The target was the vacuolar H+-transporting two-sector ATPase F subunit from bacteria.

Target sequence: MDFYVIGDEHMVLGFGLVGIPGTIVSSGDQMLDEIKSVIEKNVKIIMVNERIADSVRDKIETMILKMDFPLVIEIPDRNGPLPDRKSLRELLKSSIGFSL

Starting nanobody, numbered sequentially along its chain: QVQLQESGGGLVMTGGSLRLSCAVSGRTISRPSMAWFRQAPGKEREFVSGMSWNGGSTYSADSVKDRFTISRDKTKNTVYLQMNSLKPEDTAVYYCAARVILFVSNYARPSKYAYWGQGTQVTVSS

Folding the sequences together gives this model.
């Protein structure tokens, strides 16, 4: 399943260590623009930094409201980089009930 | 436009039961995560129970976890809250809420939910 990360440098580089591509953004508006771009890539899951997404959450909701994919998941800063993709699958399953 | 409509509230004696329903109408929401919140007079809105977008996980506040059960009927696009062993402290307006964005945590914060119903009153008398 294809993942994409949109967040601050720490988040993007951290998930990059487990092979997940991403874009560093510094504002909610930049995040919105990047989500629009990533949707066209047919990615299944977009992980967004919770702190940055906060200011534009309603706009993100509207953007994806009727779409089956991508799923958009907010990741808090405290969940940092994961050691591998198996750990990512376990986090998603235990936290939001998503089974890969 | 998405609309949520609660029903099933009312007056019940201590120890009684009620089943609240939340129907989604208007534009279709593809993959909603659903939750119930409540607000007593003079208090802040607090989380009661929630369900993940695929129904695989449920979450409840400690004060209700042994008494309230959230469930979903996907064919009717309806979420239920079964409330058993009701206490006067459960008296509140109960709200249904929905969101499409998924969260690793913080499912209990009202600010995470984009769509809200108008609420249904539950009154538990002695």
């Amino acid at each position: 399943m294809d993942f994409y990360v949109i967040g601050d440098e720490h988040m993007v580089l951290g998930f990059g260590l487990v092979g997940i591509p991403g874009t560093i953004v510094s504002s909610g508006d930049q995040m919105l623009d990047e989500i629009k771009s990533v949707i066209e890539k047919n990615v299944k899951i977009i992980m967004v930094n919770e702190r940055i997404a906060d200011s534009v959450r309603d706009k993100i909701e509207t953007m994806i409201l009727k779409m089956d994919f991508p799923l958009v998941i907010e990741i808090p800063d405290r969940n940092g980089p994961l050691p591998d993709r198996k750990s990512l699958r376990e986090l998603l399953k235990s936290s939001i009930g998503f089974s890969l | 436009q998405v609309q949520l409509q609660e029903s099933g509230g009312g007056l019940v004696m201590t120890g009684g039961s009620l089943r609240l329903s939340c129907a989604v109408s208007g534009r279709t929401i593809s993959r909603p995560s659903m939750a119930w919140f409540r607000q007593a007079p003079g208090k802040e809105r607090e989380f009661v129970s929630g369900m993940s977008w695929n129904g695989g996980s449920t979450y409840s506040a400690d004060s209700v976890k042994d008494r309230f059960t959230i469930s979903r009927d996907k064919t009717k696009n309806t979420v239920y809250l079964q409330m058993n062993s009701l206490k006067p402290e459960d008296t509140a307006v109960y709200y249904c809420a929905a969101r499409v964005i998924l969260f690793v945590s913080n499912y209990a914060r009202p600010s995470k939910y984009a769509y809200w119903g108008q609420g249904t009153q539950v009154t538990v008398s002695s």

All structures here were modeled, and every effect on binding should be read as a prediction drawn from them, not as a measurement.

The first trial, F to R at position 103 in the binder's CDR3 loop, was predicted to diminish binding sharply. The phenylalanine had rested against target R57 and E74, whereas the arginine variant could not be placed reliably on the target. Arginine might have paired with E74, but it probably suffered from bringing a positive charge close to R57.

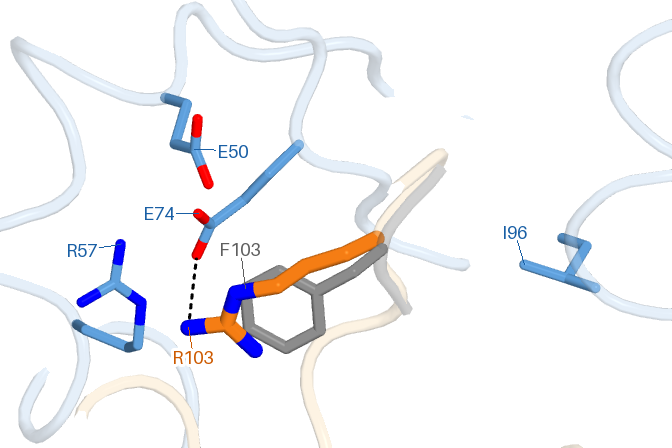
F to R at position 103, with the old side chain in gray, the new one in orange and target E50, R57, E74 and I96 in blue. Throughout, dashed lines are the polar contacts of just the one model drawn; the text follows the consensus of the predictions, so the two can differ.

Changing S to A at position 33, in CDR1, left predicted binding essentially unchanged. Neither side chain made lasting contact with the target. Binder S30 lost its backbone hydrogen bond with target L65 and its contact with K66, at no evident net cost. The starting sequence remained the working design.

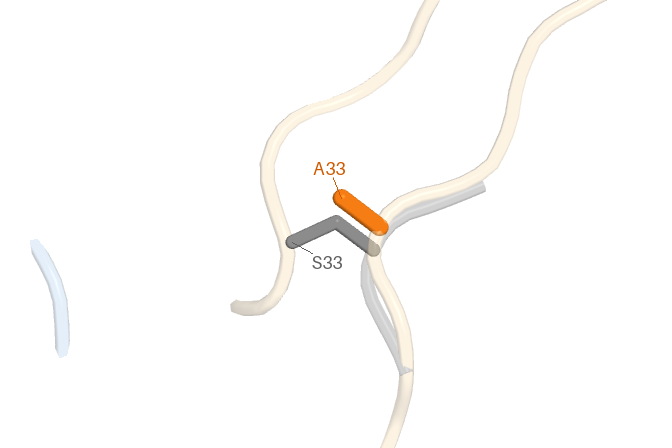
S to A at position 33, with no target residue near enough to show.

A substitution of L to N at position 102 in CDR3 was predicted to diminish binding greatly. The leucine had nestled against target L71, I73 and I96, while its backbone formed hydrogen bonds with the target strand at V72 and E74. The variant had no dependable binding geometry. A polar amide was probably a poor match for those hydrophobic neighbors, since it would shed water without finding good hydrogen-bond partners among their side chains.

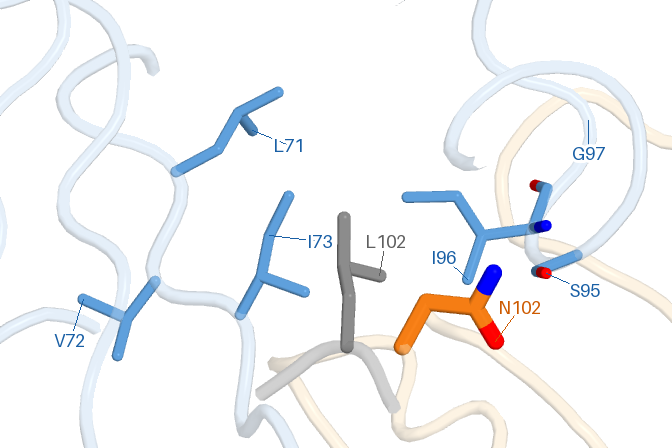
L to N at position 102, overlaid on the earlier design's pose beside target L71, V72, I73 and I96.

Replacing F with L at position 103 was predicted to boost binding. Leucine kept the contact with target E74 and gave up the one with R57. Binder V104 gained a contact with target I75, although binder S30 loosened its hold on target L65, K66 and D68. Together with the arginine result, this suggested that the position suited a nonpolar side chain but did not need an aromatic ring. L103 entered the working design.

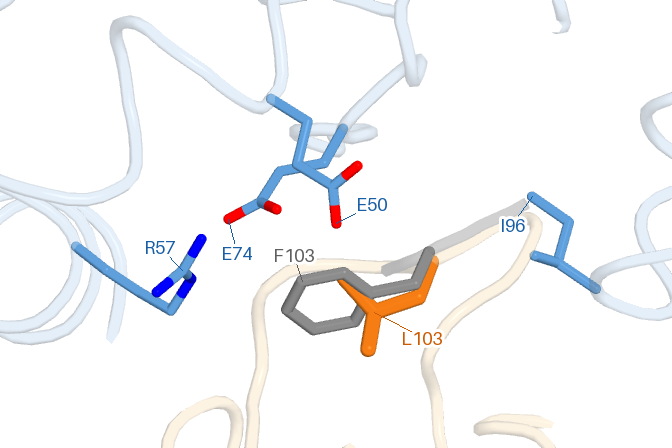
F to L at position 103, shown with target E50, R57, E74 and I96.

With T to W at position 28 in CDR1, predicted binding was greatly diminished. The threonine had only grazed target L65 and K66, and the tryptophan variant found no convincing placement. So slight a contact explained little, though the large indole may have crowded this edge of the interface or altered the loop.

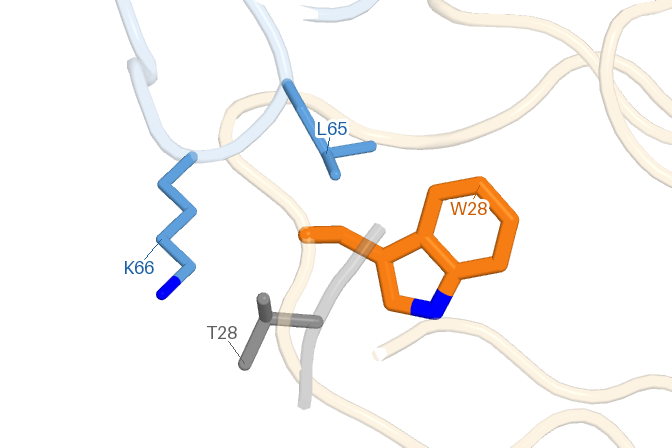
T to W at position 28, superimposed on the earlier design's pose near target L65 and K66.

The trial of A to Y at position 114 in CDR3 was predicted to diminish binding. Alanine had touched target E61, and tyrosine reached D58 as well. Binder S30 and R31 recovered some earlier contacts, but binder V104 lost its contact with target P76. The added contacts did not amount to an improvement, perhaps because a bulky ring beside two acidic residues disturbed the seating of CDR3.

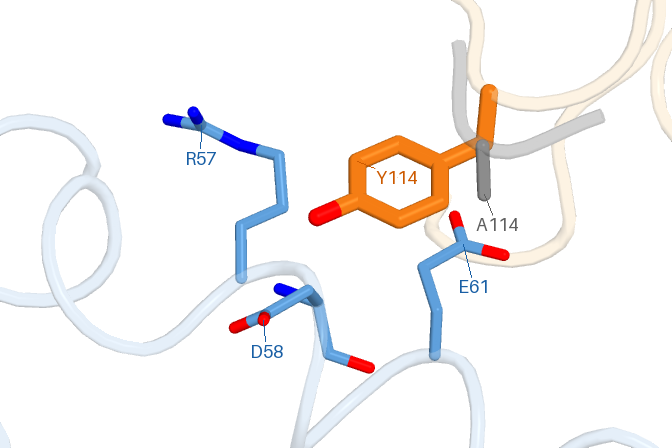
A to Y at position 114, alongside target R57, D58 and E61.

In CDR1, S to I at position 30 was predicted to diminish binding severely. In the working design, the serine only brushed target L65, M67 and D68, although it had formed hydrogen bonds with all three in the starting complex. No reliable complex emerged with isoleucine, which lacks the hydroxyl and may have been too bulky so close to the target backbone.

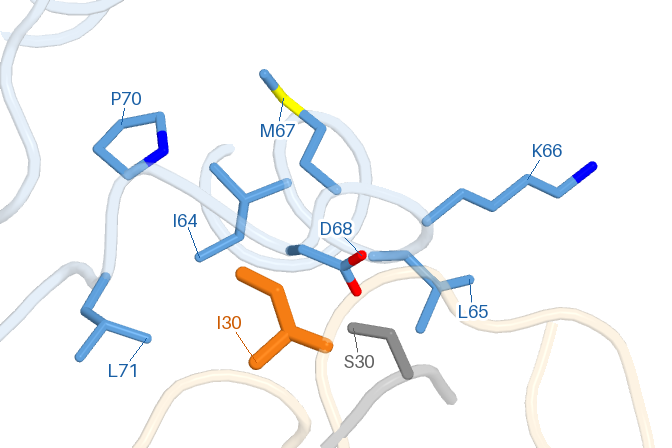
S to I at position 30, overlaid on the earlier design's pose with target L65, K66, M67 and D68.

Substituting S to F at position 30 was also predicted to diminish binding by a wide margin. The serine's light contacts with target L65, M67 and D68 again gave way to an uncertain placement. With both a branched and an aromatic replacement faring badly, the position appeared to favor a small or polar residue, though these trials could not separate size from polarity.

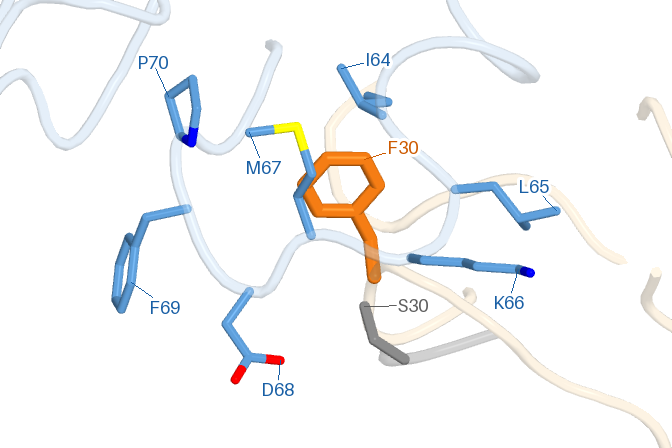
S to F at position 30, set onto the earlier design's pose near target L65, M67, D68 and F69.

Predicted binding was strongly diminished by I to R at position 101 in CDR3. The isoleucine had sat between a target helix and strand, touching R57, I60, E61, V72 and E74, with a hydrogen bond from its backbone to E61. The arginine variant could not be positioned with confidence. Despite the nearby glutamates, this spot seemed to need a compact hydrophobic group, which can lie against the carbon portions of charged side chains too.

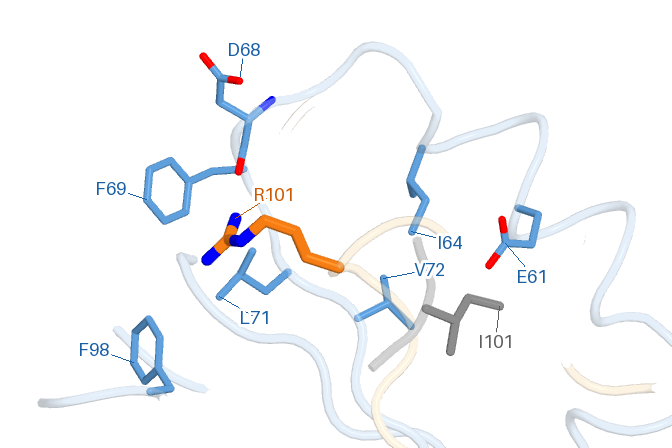
I to R at position 101, superimposed on the earlier design's pose with target E61, I64, L71 and V72.

Exchanging Y for F at position 115 in CDR3 was predicted to diminish binding steeply. The tyrosine had leaned on target L65, and without its hydroxyl the model gave no trustworthy arrangement of the two proteins. Phenylalanine should have been able to make a similar ring contact, so the contacts did not explain the loss.

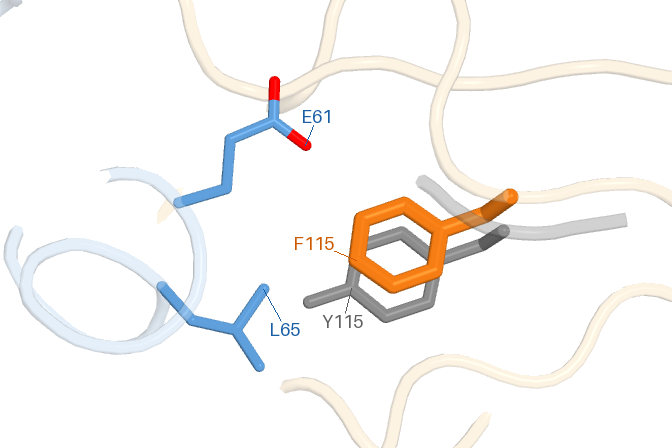
Y to F at position 115, next to target E61 and L65.

The substitution I to V at position 29 in CDR1 was predicted to diminish binding greatly. The isoleucine had also lain against target L65, while the valine variant had no well-defined placement. Being one carbon shorter, valine may have fallen short of that leucine or supported the loop less well.

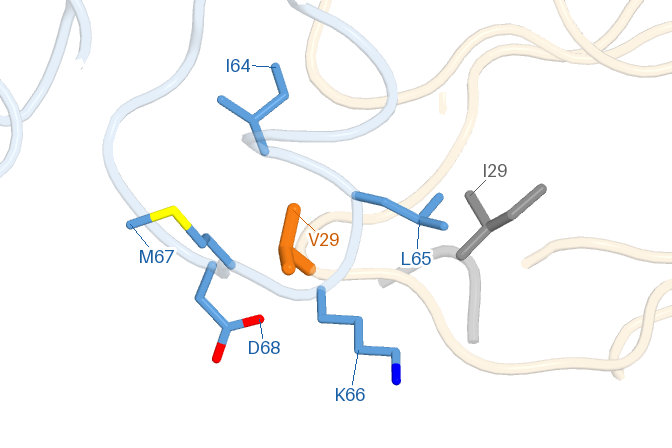
I to V at position 29, overlaid on the earlier design's pose beside target I64, L65 and K66.

Changing R to E at position 109 in CDR3 was predicted to boost binding. Neither residue contacted the target consistently. Elsewhere, binder S30 regained hydrogen bonds with target L65 and D68, and binder V100 gained contact with L65, while binder W53 and V104 lost touch with target L71 and I75, respectively. The benefit was presumably indirect, through loop conformation or overall charge. E109 joined L103 in the working design.

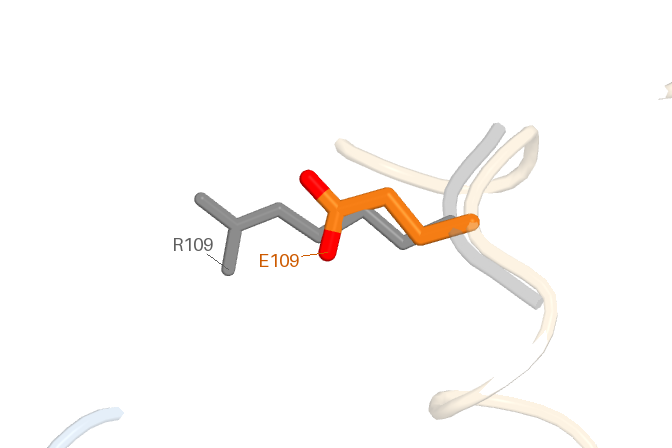
R to E at position 109, with no target residue within drawing range.

At the neighboring residue, P to E at position 110 brought a predicted boost in binding. Neither proline nor glutamate held a stable contact with the target, and no contacts changed elsewhere, so the interface offered no explanation. A freer backbone or the extra negative charge could have contributed. E110 was carried forward with L103 and E109.

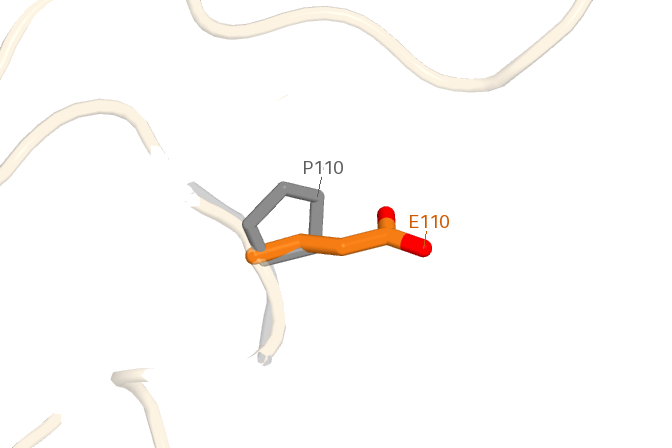
P to E at position 110, with no target residue close enough to appear.

The trial of K to I at position 112 in CDR3 was predicted to diminish binding sharply. The lysine had formed salt bridges with target E50 and E74 while lying against the like-charged R57. Isoleucine lost both bridges and merely skimmed R57. Binder L102 also parted from target L71, and binder V104 from target P76 and S95. The two charge pairs apparently outweighed any repulsion from R57 and helped hold the loop in place.

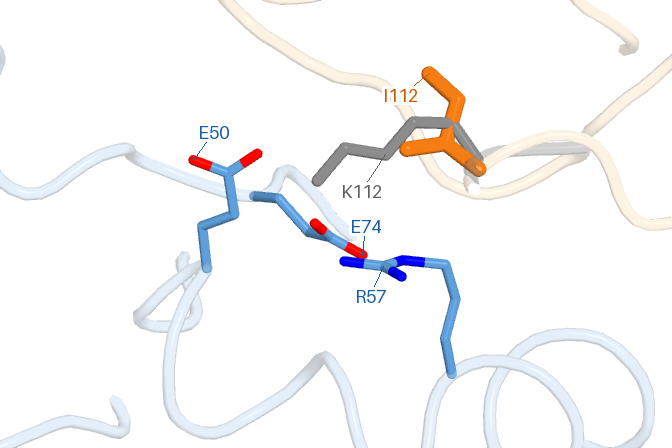
K to I at position 112, among target E50, R57 and E74.

Predicted binding was diminished by R to S at position 99 in CDR3. The arginine had scarcely reached target E61, whereas serine formed a hydrogen bond to it. The binder shifted, gaining contacts that included a salt bridge from its K112 to target D54. However, binder V2 left target L65, and binder S30 lost hydrogen bonds with target L65 and M67. The arginine may therefore have mattered more for the binder's orientation than for direct contact.

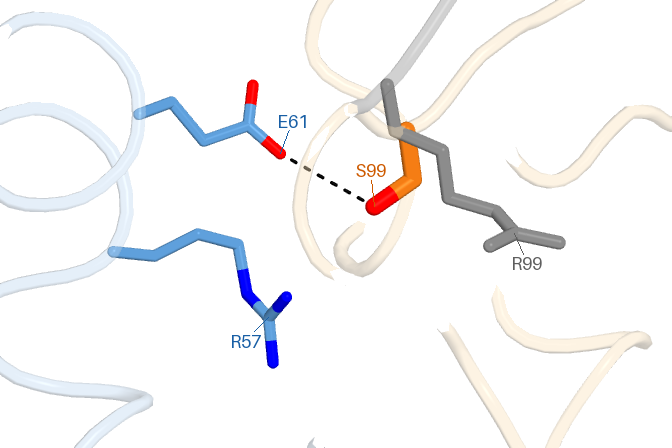
R to S at position 99, shown with target R57 and E61.

Substituting S to G at position 105 in CDR3 was predicted to diminish binding severely. The serine's hydrogen bond to target R78 disappeared, and glycine made only a glancing contact with target S95. Some new contacts formed elsewhere, but binder S30 and Y59 lost hydrogen bonds to target L65 and S95, respectively, and binder R99 approached the like-charged target R57. Both the missing bond and glycine's flexibility were plausible causes.

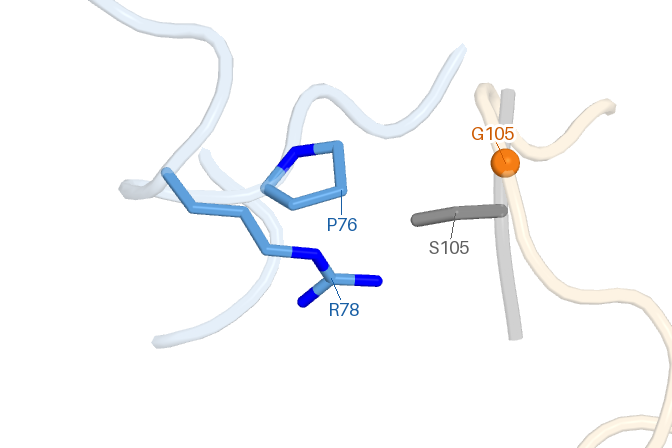
S to G at position 105, near target P76 and R78.

With V to S at position 100 in CDR3, binding was predicted to diminish greatly. Serine retained the backbone hydrogen bond to target E61 and the contact with I64, and binder V104 even gained contact with target I75. These contacts did not account for the drop, although a small polar group would be expected to cover I64 less well than valine.

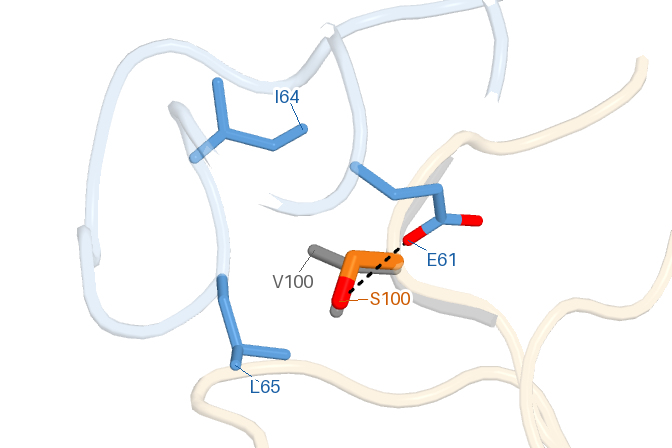
V to S at position 100, beside target E61, I64 and L65.

In CDR1, R to E at position 31 was predicted to diminish binding steeply. The arginine had rested on target L71, and the glutamate variant yielded no credible complex. Repulsion from nearby target D68 was one possible cause, and loss of arginine's long aliphatic stem was another.

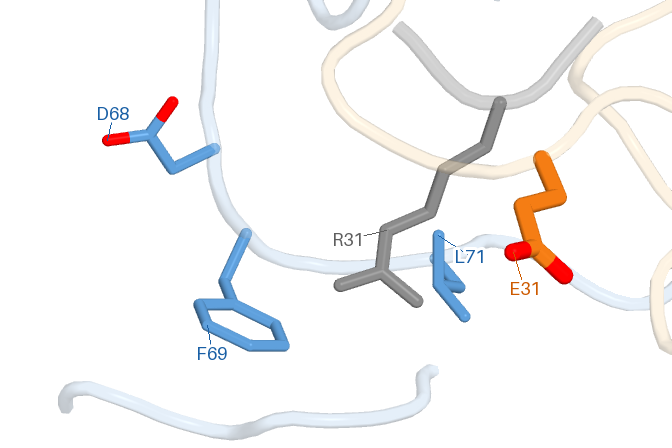
R to E at position 31, with target D68, F69 and L71.

The best design combined F to L at position 103, R to E at position 109 and P to E at position 110. Together these substitutions were predicted to boost binding greatly over the starting nanobody, and the interface was modeled with confidence.

Final sequence: QVQLQESGGGLVMTGGSLRLSCAVSGRTISRPSMAWFRQAPGKEREFVSGMSWNGGSTYSADSVKDRFTISRDKTKNTVYLQMNSLKPEDTAVYYCAARVILLVSNYAEESKYAYWGQGTQVTVSS

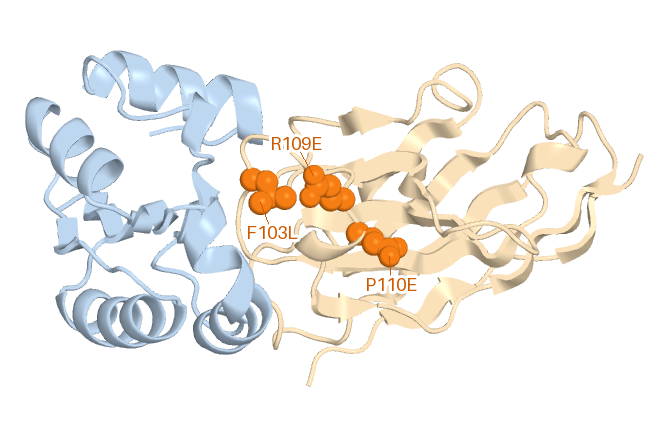
The whole final complex, with the target in pale blue, the binder in pale orange and the side chains that differ from the start as orange spheres.

Against this target, the predictions favored a hydrophobic CDR3 segment laid along the strand from L71 to I75 and the adjacent helix. Binder V100 met target I64, binder I101 fitted between helix and strand, and binder L102 covered target L71, I73 and I96 while pairing its backbone with the strand. At binder position 103, leucine was preferred to phenylalanine. Every polar or charged replacement tried from 100 to 103 carried a large predicted cost. Around that core, the models favored a lysine at 112 to bridge target E50 and E74, and a serine at 105 to hydrogen bond with target R78.

A second patch, from target L65 to L71, was best served by keeping the binder's isoleucine at 29, small polar serine at 30, arginine at 31 and tyrosine at 115. Even the conservative changes at 29 and 115 were strongly disfavored. The predictions also argued against bulky residues at binder positions 28, 30 and 114, a negative charge at 31, and trading the arginine at 99 for serine. They favored glutamate at 109 and 110, away from direct contact, with the hydrophobic core and its polar anchors preserved.